Researcher: A loop tyrosine, followed by a glutamate and another tyrosine, marks this site on a lipocalin-like domain-containing protein from a Bacteroidota bacterium. The binder is a nanobody, and both chains are numbered sequentially.

Target: MKTVRFLLMVVLAASFTSTVSAQKKVDPTGTWAYEASQAPYEYSTGDIVVAKEAKEFTVKMVLGEYEMEADKVDYEKNVLSFEIYIETETVEIELTVAKESMEGTASYSEGTIPITAKKKK

Starting nanobody: QVQLQESGGGLVQAGGSLRLSCAASGTTFSILYMGWYRQAPGKERELVAGIISTGRPKYADSVKGRFTISRDNAKNTVYLQMNSLKPEDTAVYYCAVKTFVSPRRLSLTAYWGQGTQVTVSS

Modelled complex:
């Protein structure tokens, strides 16, 4: 009984570590066209520009020709997160990044809405 | 201050067409939203059509398929092509824009035109 429990624990631990170490990082840099159809109409489409300077990511949201620098930018395990301050609101954005798309949410005082983006060439 | 110059209103027979224009000036910021509203006698002002800087339009149900909104970002000008006009379209048409006016305050400010009369005779 001890030998069987030990083998099960080793197999489980190996499975967890193998899954984590096999995860491929996607490069989030570039310009992404976002859509948030449930947002106020004026903010419902635009661009998200992700750059990397030294070891840190920066994010700008672009509405027309107006650019807003994001705060608290983080990128871990293919999840890009940042904050935008607009209309006296802090909007928390969290996006799962894939090769050609991002999907996630924008959260603020009135609730959470979906946001998607597609990479621009 | 943002100034709006509207043109293109007038009298037209039912089934006819008009094209409204509204040019915005007096700001260094990009104009994010431009739109057309109308108010008939005895009614509240209502949205007709709106368009954001990416070119994504929206329309009131009553004008969908008959009216087309467009904009020229280089000229800060919005257009409303009104086809298949009906007597029910008779109203004062107002241009409105929403834009940021200061880098210190990130909120949209609305500006309104004086209005232009559209009259559709039967």
């Amino acid at each position: 009984m001890k030998t069987v429990r030990f083998l099960l624990m080793v197999v489980l631990a190996a499975s967890f570590t193998s899954t984590v170490s096999a995860q491929k990082k996607v490069d989030p840099t570039g310009t992404w066209a976002y859509e948030a159809s449930q947002a106020p109409y004026e903010y419902s489409t635009g661009d998200i520009v992700v750059a990397k300077e030294a070891k840190e990511f920066t994010v700008k949201m672009v509405l027309g020709e107006y650019e807003m620098e994001a705060d608290k930018v983080d990128y871990e395990k293919n999840v890009l997160s940042f904050e935008i301050y607009i209309e006296t609101e802090t909007v928390e954005i969290e996006l799962t990044v894939a090769k050609e798309s991002m999907e996630g949410t924008a959260s603020y005082s009135e609730g959470t809405i979906p946001i998607t983006a597609k990479k621009k060439k | 201050q943002v100034q709006l110059q509207e043109s293109g209103g007038g009298l037209v027979q039912a089934g006819g067409s008009l094209r409204l224009s509204c040019a915005a000036s007096g700001t260094t910021f990009s104009i994010l939203y431009m739109g057309w509203y109308r108010q008939a006698p005895g009614k509240e002002r209502e949205l007709v059509a709106g368009i954001i800087s990416t070119g994504r339009p929206k329309y009131a149900d009553s004008v969908k398929g008959r009216f087309t909104i467009s904009r020229d970002n280089a000229k800060n000008t919005v257009y409303l092509q009104m086809n298949s006009l009906k007597p029910e379209d008779t109203a004062v048409y107002y241009c409105a824009v929403k834009t940021f006016v200061s880098p210190r305050r990130l909120s949209l400010t609305a500006y309104w035109g004086q209005g232009t009369q559209v009259t559709v005779s039967s």

How do they meet?

Modeller: All structures and outcomes here are computed and may not reflect real binding. The nanobody's CDR1 and CDR2 loops lie against target Tyr41, Glu42 and the stretch from Leu63 to Glu65, while CDR3 reaches Tyr43, Tyr66 and Glu87. Mutations are always in the nanobody, and each variant is compared with its parent, the best design so far.

Researcher: What do Thr54→Leu and Pro57→Tyr in CDR2 do to binding?

Modeller: They reduce predicted binding, and no reliable pose emerges. Thr54 hydrogen-bonds to target Thr45, which leucine's side chain cannot do, while Pro57 only grazes target Tyr41. Either mutation could be responsible.

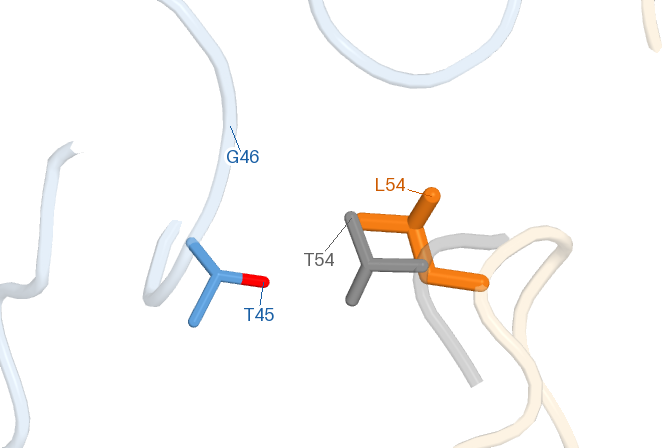
Thr54→Leu beside target Thr45 and Gly46, with the old side chain gray, the new one orange and target residues blue. Only one of the repeated predictions is pictured each time, with dashes for its possible hydrogen bonds; only those that persist from model to model count as bonds in the text.

Researcher: Would a variant with Phe29→Leu in CDR1 and Ser53→Glu in CDR2 outcompete the parent?

Modeller: No, it would plausibly lose, and its placement is uncertain. Phe29 has no steady target contact, but Ser53 hydrogen-bonds to the backbone of target Gly64. Glutamate may suit this acidic surface poorly, though its effect isn't isolated.

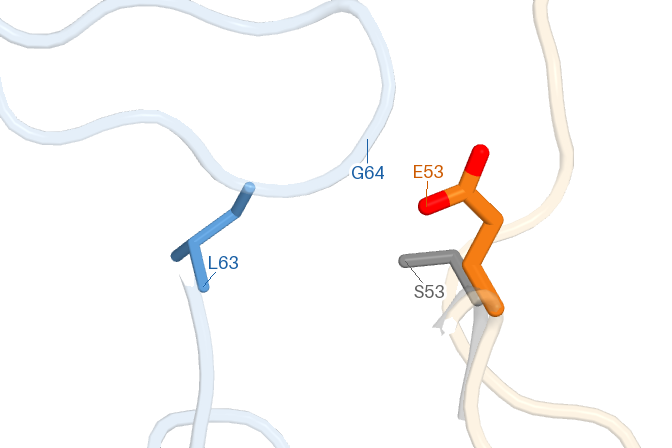
Ser53→Glu near target Leu63 and Gly64.

Researcher: How do Leu32→Asn and Tyr33→Phe in CDR1, with Pro57→Thr, change binding?

Modeller: They greatly boost predicted binding. Leu32 rests against target Glu42 and Leu63, whereas Asn32 hydrogen-bonds to the Glu42 backbone, plausibly a better match for that polar spot. Phe33 keeps the old ring's contact with target Tyr41 but loses Glu42, and Thr57 still only brushes Tyr41. The credit can't be divided, and all three carry forward in the new parent.

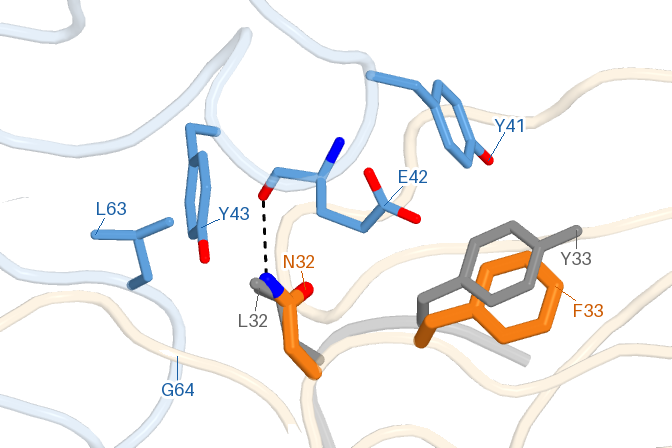
Leu32→Asn and Tyr33→Phe with target Tyr41, Glu42 and Leu63.

Researcher: How would binding shift with Leu106→Tyr in CDR3?

Modeller: It would likely weaken sharply, with no dependable pose. Leu106 nestles among target Tyr43, Leu63, Tyr66, Met68 and Ile86, and its backbone bonds to Tyr43, Tyr85 and Glu87. A bulky ring with a hydroxyl may not fit this hydrophobic pocket.

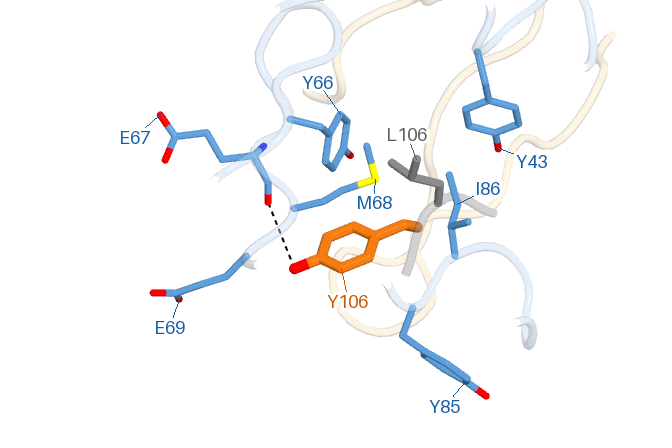
Leu106→Tyr among target Tyr43, Tyr66, Met68 and Ile86.

Researcher: Is Leu106→Phe a downgrade?

Modeller: Yes, a large predicted downgrade. Phenylalanine keeps the pocket contacts and even reaches target Met61, but the backbone bond to Tyr43 disappears. Since this ring has no hydroxyl, shape seems to matter beyond hydrophobicity.

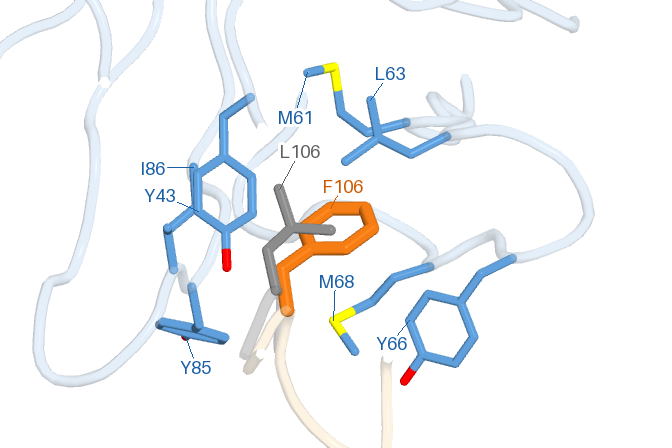
Leu106→Phe among target Tyr43, Met61, Tyr66 and Met68.

Researcher: Which way does binding move with Ser53→His and, in CDR3, Ser107→Asp?

Modeller: Downward, in the prediction. Ser53 now scarcely meets target Leu63 and Gly64, whereas histidine presses against both and bonds to the Thr45 backbone. Asp107, however, replaces a serine bonded to target Glu87, and nanobody Leu106 and Leu108 lose their backbone bonds to that glutamate. Repulsion between the acids could be the cause.

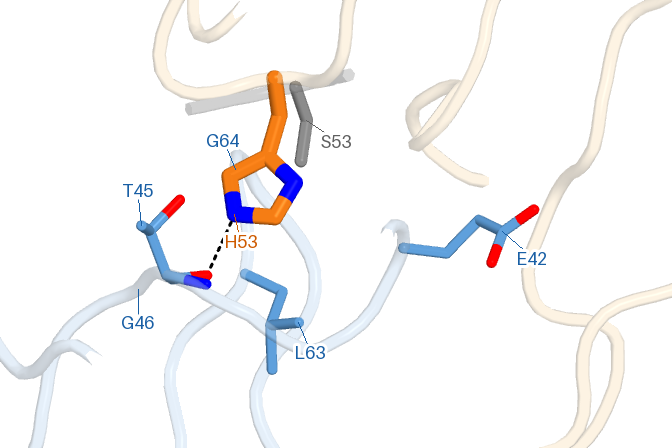
Ser53→His beside target Thr45, Leu63 and Gly64.

Researcher: What is the consequence of Ser102→Asp in CDR3?

Modeller: Much reduced predicted binding. Both residues bond to target Tyr66 through their backbone, so the contacts don't explain it. Added negative charge or an altered loop shape might.

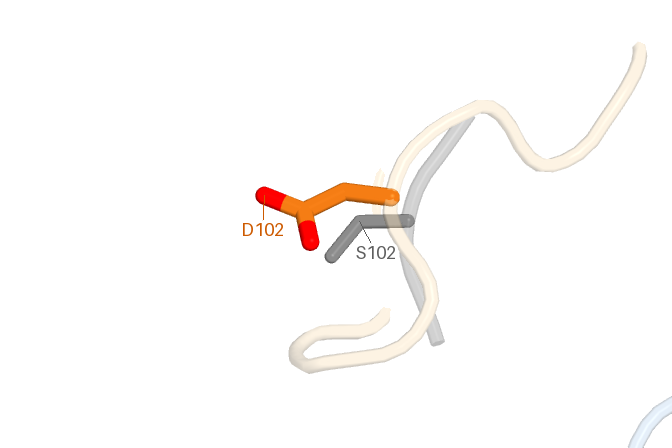
Ser102→Asp, with no target residue close enough to be drawn.

Researcher: Would Ser53→His with Ser102→Asp outcompete the parent?

Modeller: No, it would plausibly lose by a wide margin. His53 leans only on target Gly64, and Asp102 keeps the backbone bond to Tyr66. Histidine doesn't appear to offset the aspartate's cost.

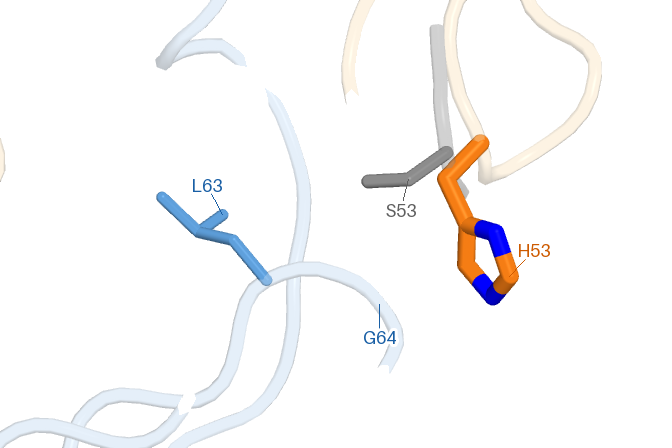
Ser53→His next to target Leu63 and Gly64.

Researcher: What does Thr54→Asn do?

Modeller: It badly erodes predicted binding, leaving the pose unresolved. Threonine both hydrogen-bonds to target Thr45 and sits snugly against it. Asparagine can form hydrogen bonds too, but in this parent that seems insufficient.

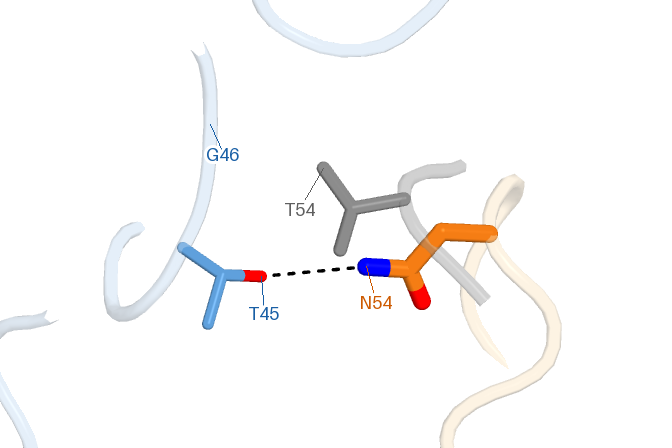
Thr54→Asn by target Thr45 and Gly46.

Researcher: How would binding shift with Thr54→Ser?

Modeller: It would likely weaken a great deal. Serine keeps the hydrogen bond to target Thr45 but loses the packing, suggesting that threonine's methyl group helps seat CDR2 here.

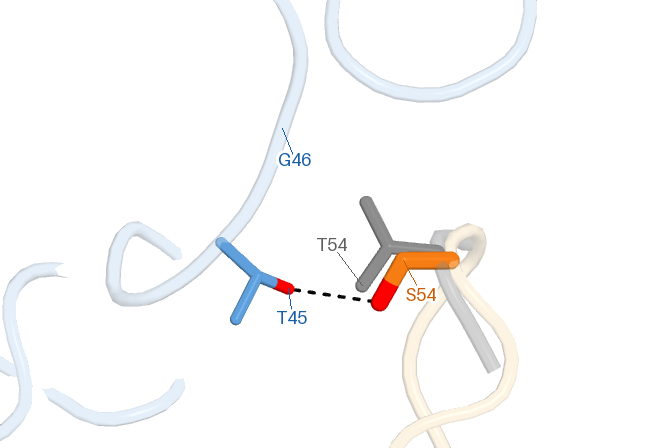
Thr54→Ser by target Thr45 and Gly46.

Researcher: Should Phe100→Tyr in CDR3 count as a downgrade?

Modeller: Yes, a steep predicted one, without a convincing pose. Phe100 lies against target Leu63 and Tyr66. The added hydroxyl may lack room or a hydrogen-bond partner there.

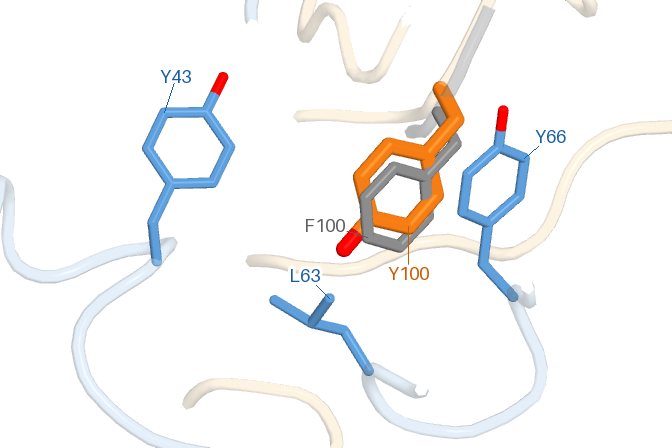
Phe100→Tyr near target Tyr43, Leu63 and Tyr66.

Researcher: Which direction does binding take with Gly50→Lys, Lys58→Pro and Ser102→Asp?

Modeller: It is predicted to fall sharply, and the nanobody finds no settled position. In the parent, Gly50's backbone bonds to target Tyr41 and Lys58 lies against it. Lysine at 50 could crowd the ring and proline could distort the strand, but Asp102 is already costly alone.

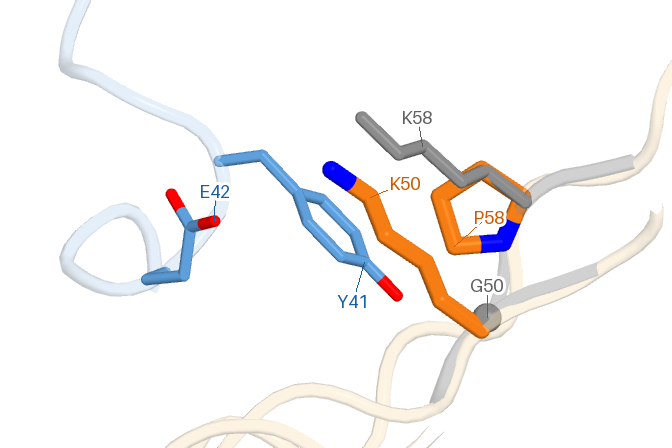
Gly50→Lys and Lys58→Pro near target Tyr41 and Glu42, with the variant laid onto the parent's pose.

Researcher: What follows from pairing Ser53→His with Thr54→Asn?

Modeller: Enhanced predicted binding. His53 bonds to the backbones of target Thr45 and Gly64 and packs against Leu63 and Gly64, which serine hardly reaches. Asn54 keeps threonine's hydrogen bond to Thr45 without its packing. Since Asn54 alone fares badly, histidine plausibly supplies the support it lacks. This pair carries forward in the new parent.

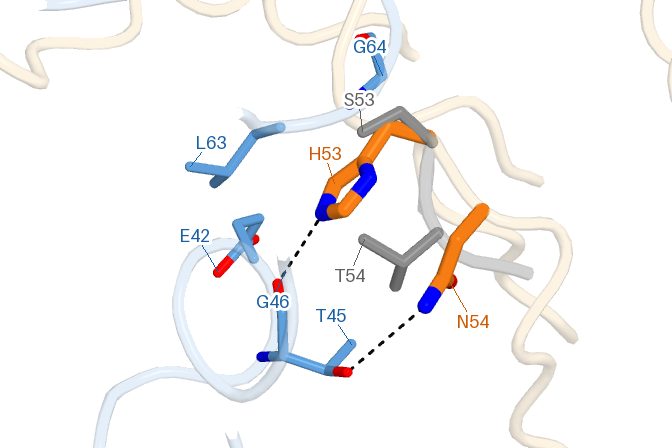
Ser53→His and Thr54→Asn with target Thr45, Leu63 and Gly64.

Researcher: Would Arg104→His, Leu106→Tyr and Leu108→Ala, all in CDR3, outcompete that parent?

Modeller: No, the variant would plausibly fall far behind, and no trustworthy pose appears. Arg104 only skims the target, including Asp71, while Leu108 covers target Glu42 and Tyr43, which alanine is probably too short to do. Tyr106, unfavorable alone in the earlier parent, could account for the loss.

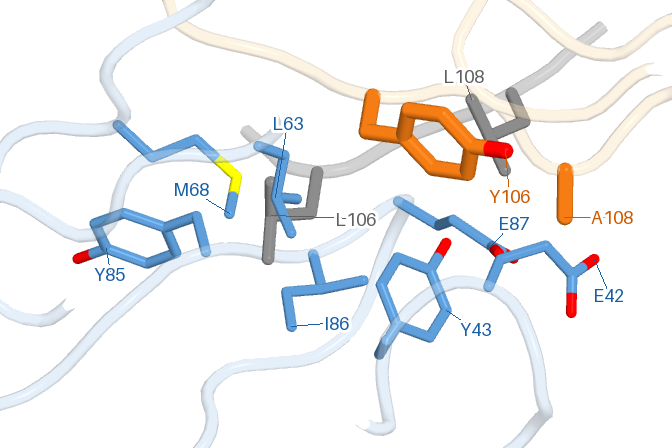
Leu106→Tyr and Leu108→Ala near target Glu42, Tyr43, Met68 and Ile86.

Researcher: How does Ala110→Glu in CDR3 change binding?

Modeller: It boosts predicted binding. Neither residue steadily touches the target. Nanobody Arg56 regains contact with target Tyr41, but that offers no clear explanation, and the effect may be indirect. Glu110 joins the parent.

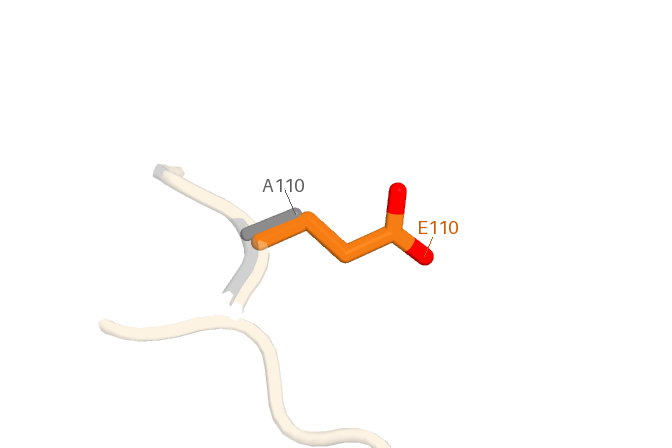
Ala110→Glu, with no target residue near enough to be drawn.

Researcher: How would binding shift with Leu106→Ile and Leu108→Val?

Modeller: It would likely weaken greatly. Ile106 keeps the pocket contacts but loses the backbone bond to target Tyr43, and Val108 leaves target Glu42 and Tyr43 for Glu87. Nanobody Asn32 also loses its hold on Glu42. Branching close to the backbone may fit poorly, at either position or both.

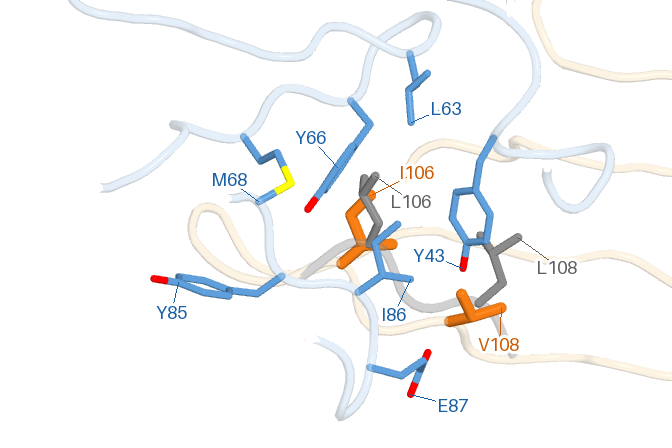
Leu106→Ile and Leu108→Val among target Tyr43, Tyr66, Ile86 and Glu87.

Researcher: Is Ser107→Asn a downgrade?

Modeller: No, it is predicted to be essentially a lateral move. Asparagine still lies against target Glu87 and bonds to its backbone, although nanobody Leu106 loses its own bond there. The parent keeps Ser107.

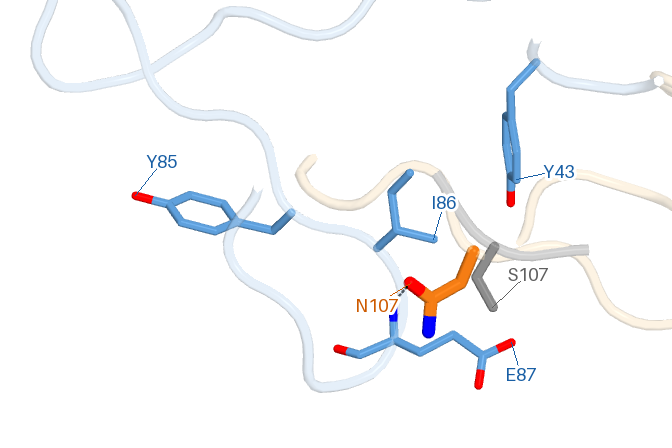
Ser107→Asn beside target Ile86 and Glu87.

Researcher: Which design comes out best overall?

Modeller: The one carrying Leu32→Asn, Tyr33→Phe, Ser53→His, Thr54→Asn, Pro57→Thr and Ala110→Glu. It has a confidently modelled interface and far better predicted binding than the start.

Final nanobody: QVQLQESGGGLVQAGGSLRLSCAASGTTFSINFMGWYRQAPGKERELVAGIIHNGRTKYADSVKGRFTISRDNAKNTVYLQMNSLKPEDTAVYYCAVKTFVSPRRLSLTEYWGQGTQVTVSS

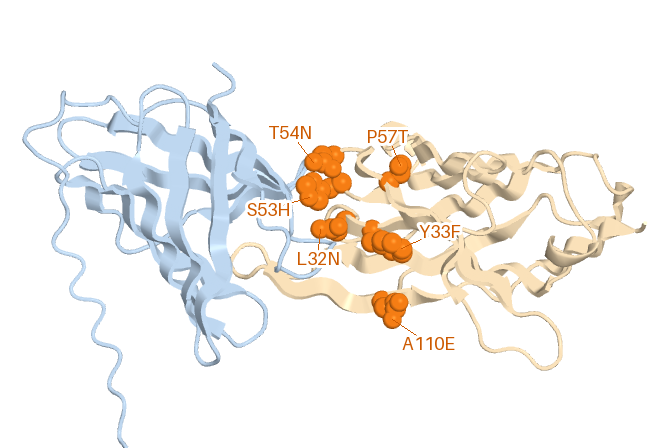
The final complex, with the target pale blue, the nanobody pale orange and side chains that differ from the start as orange spheres.

Researcher: So what does this target want from a binder?

Modeller: The predictions favor leucine at nanobody position 106, filling the pocket of target Tyr43, Tyr66, Met68 and Ile86, supported by Phe100 and Leu108. Target Tyr41 is enclosed by nanobody Phe33, Ile52, Arg56 and Lys58. Exposed target backbone suits polar partners such as Asn32 and His53, and position 54 favors threonine beside Ser53, or asparagine when paired with His53. Nanobody Arg56, Lys98 and Arg104 form salt bridges with target Glu35, Glu42 and Asp71 respectively, while position 107 accepts neutral serine or asparagine.

The predictions argue against aromatic rings at 106, a hydroxyl on Phe100 and aspartate at 102. Acids at 53 and 107 are suspect too, though they appear only alongside other mutations, and the favored Glu110 sits off the interface.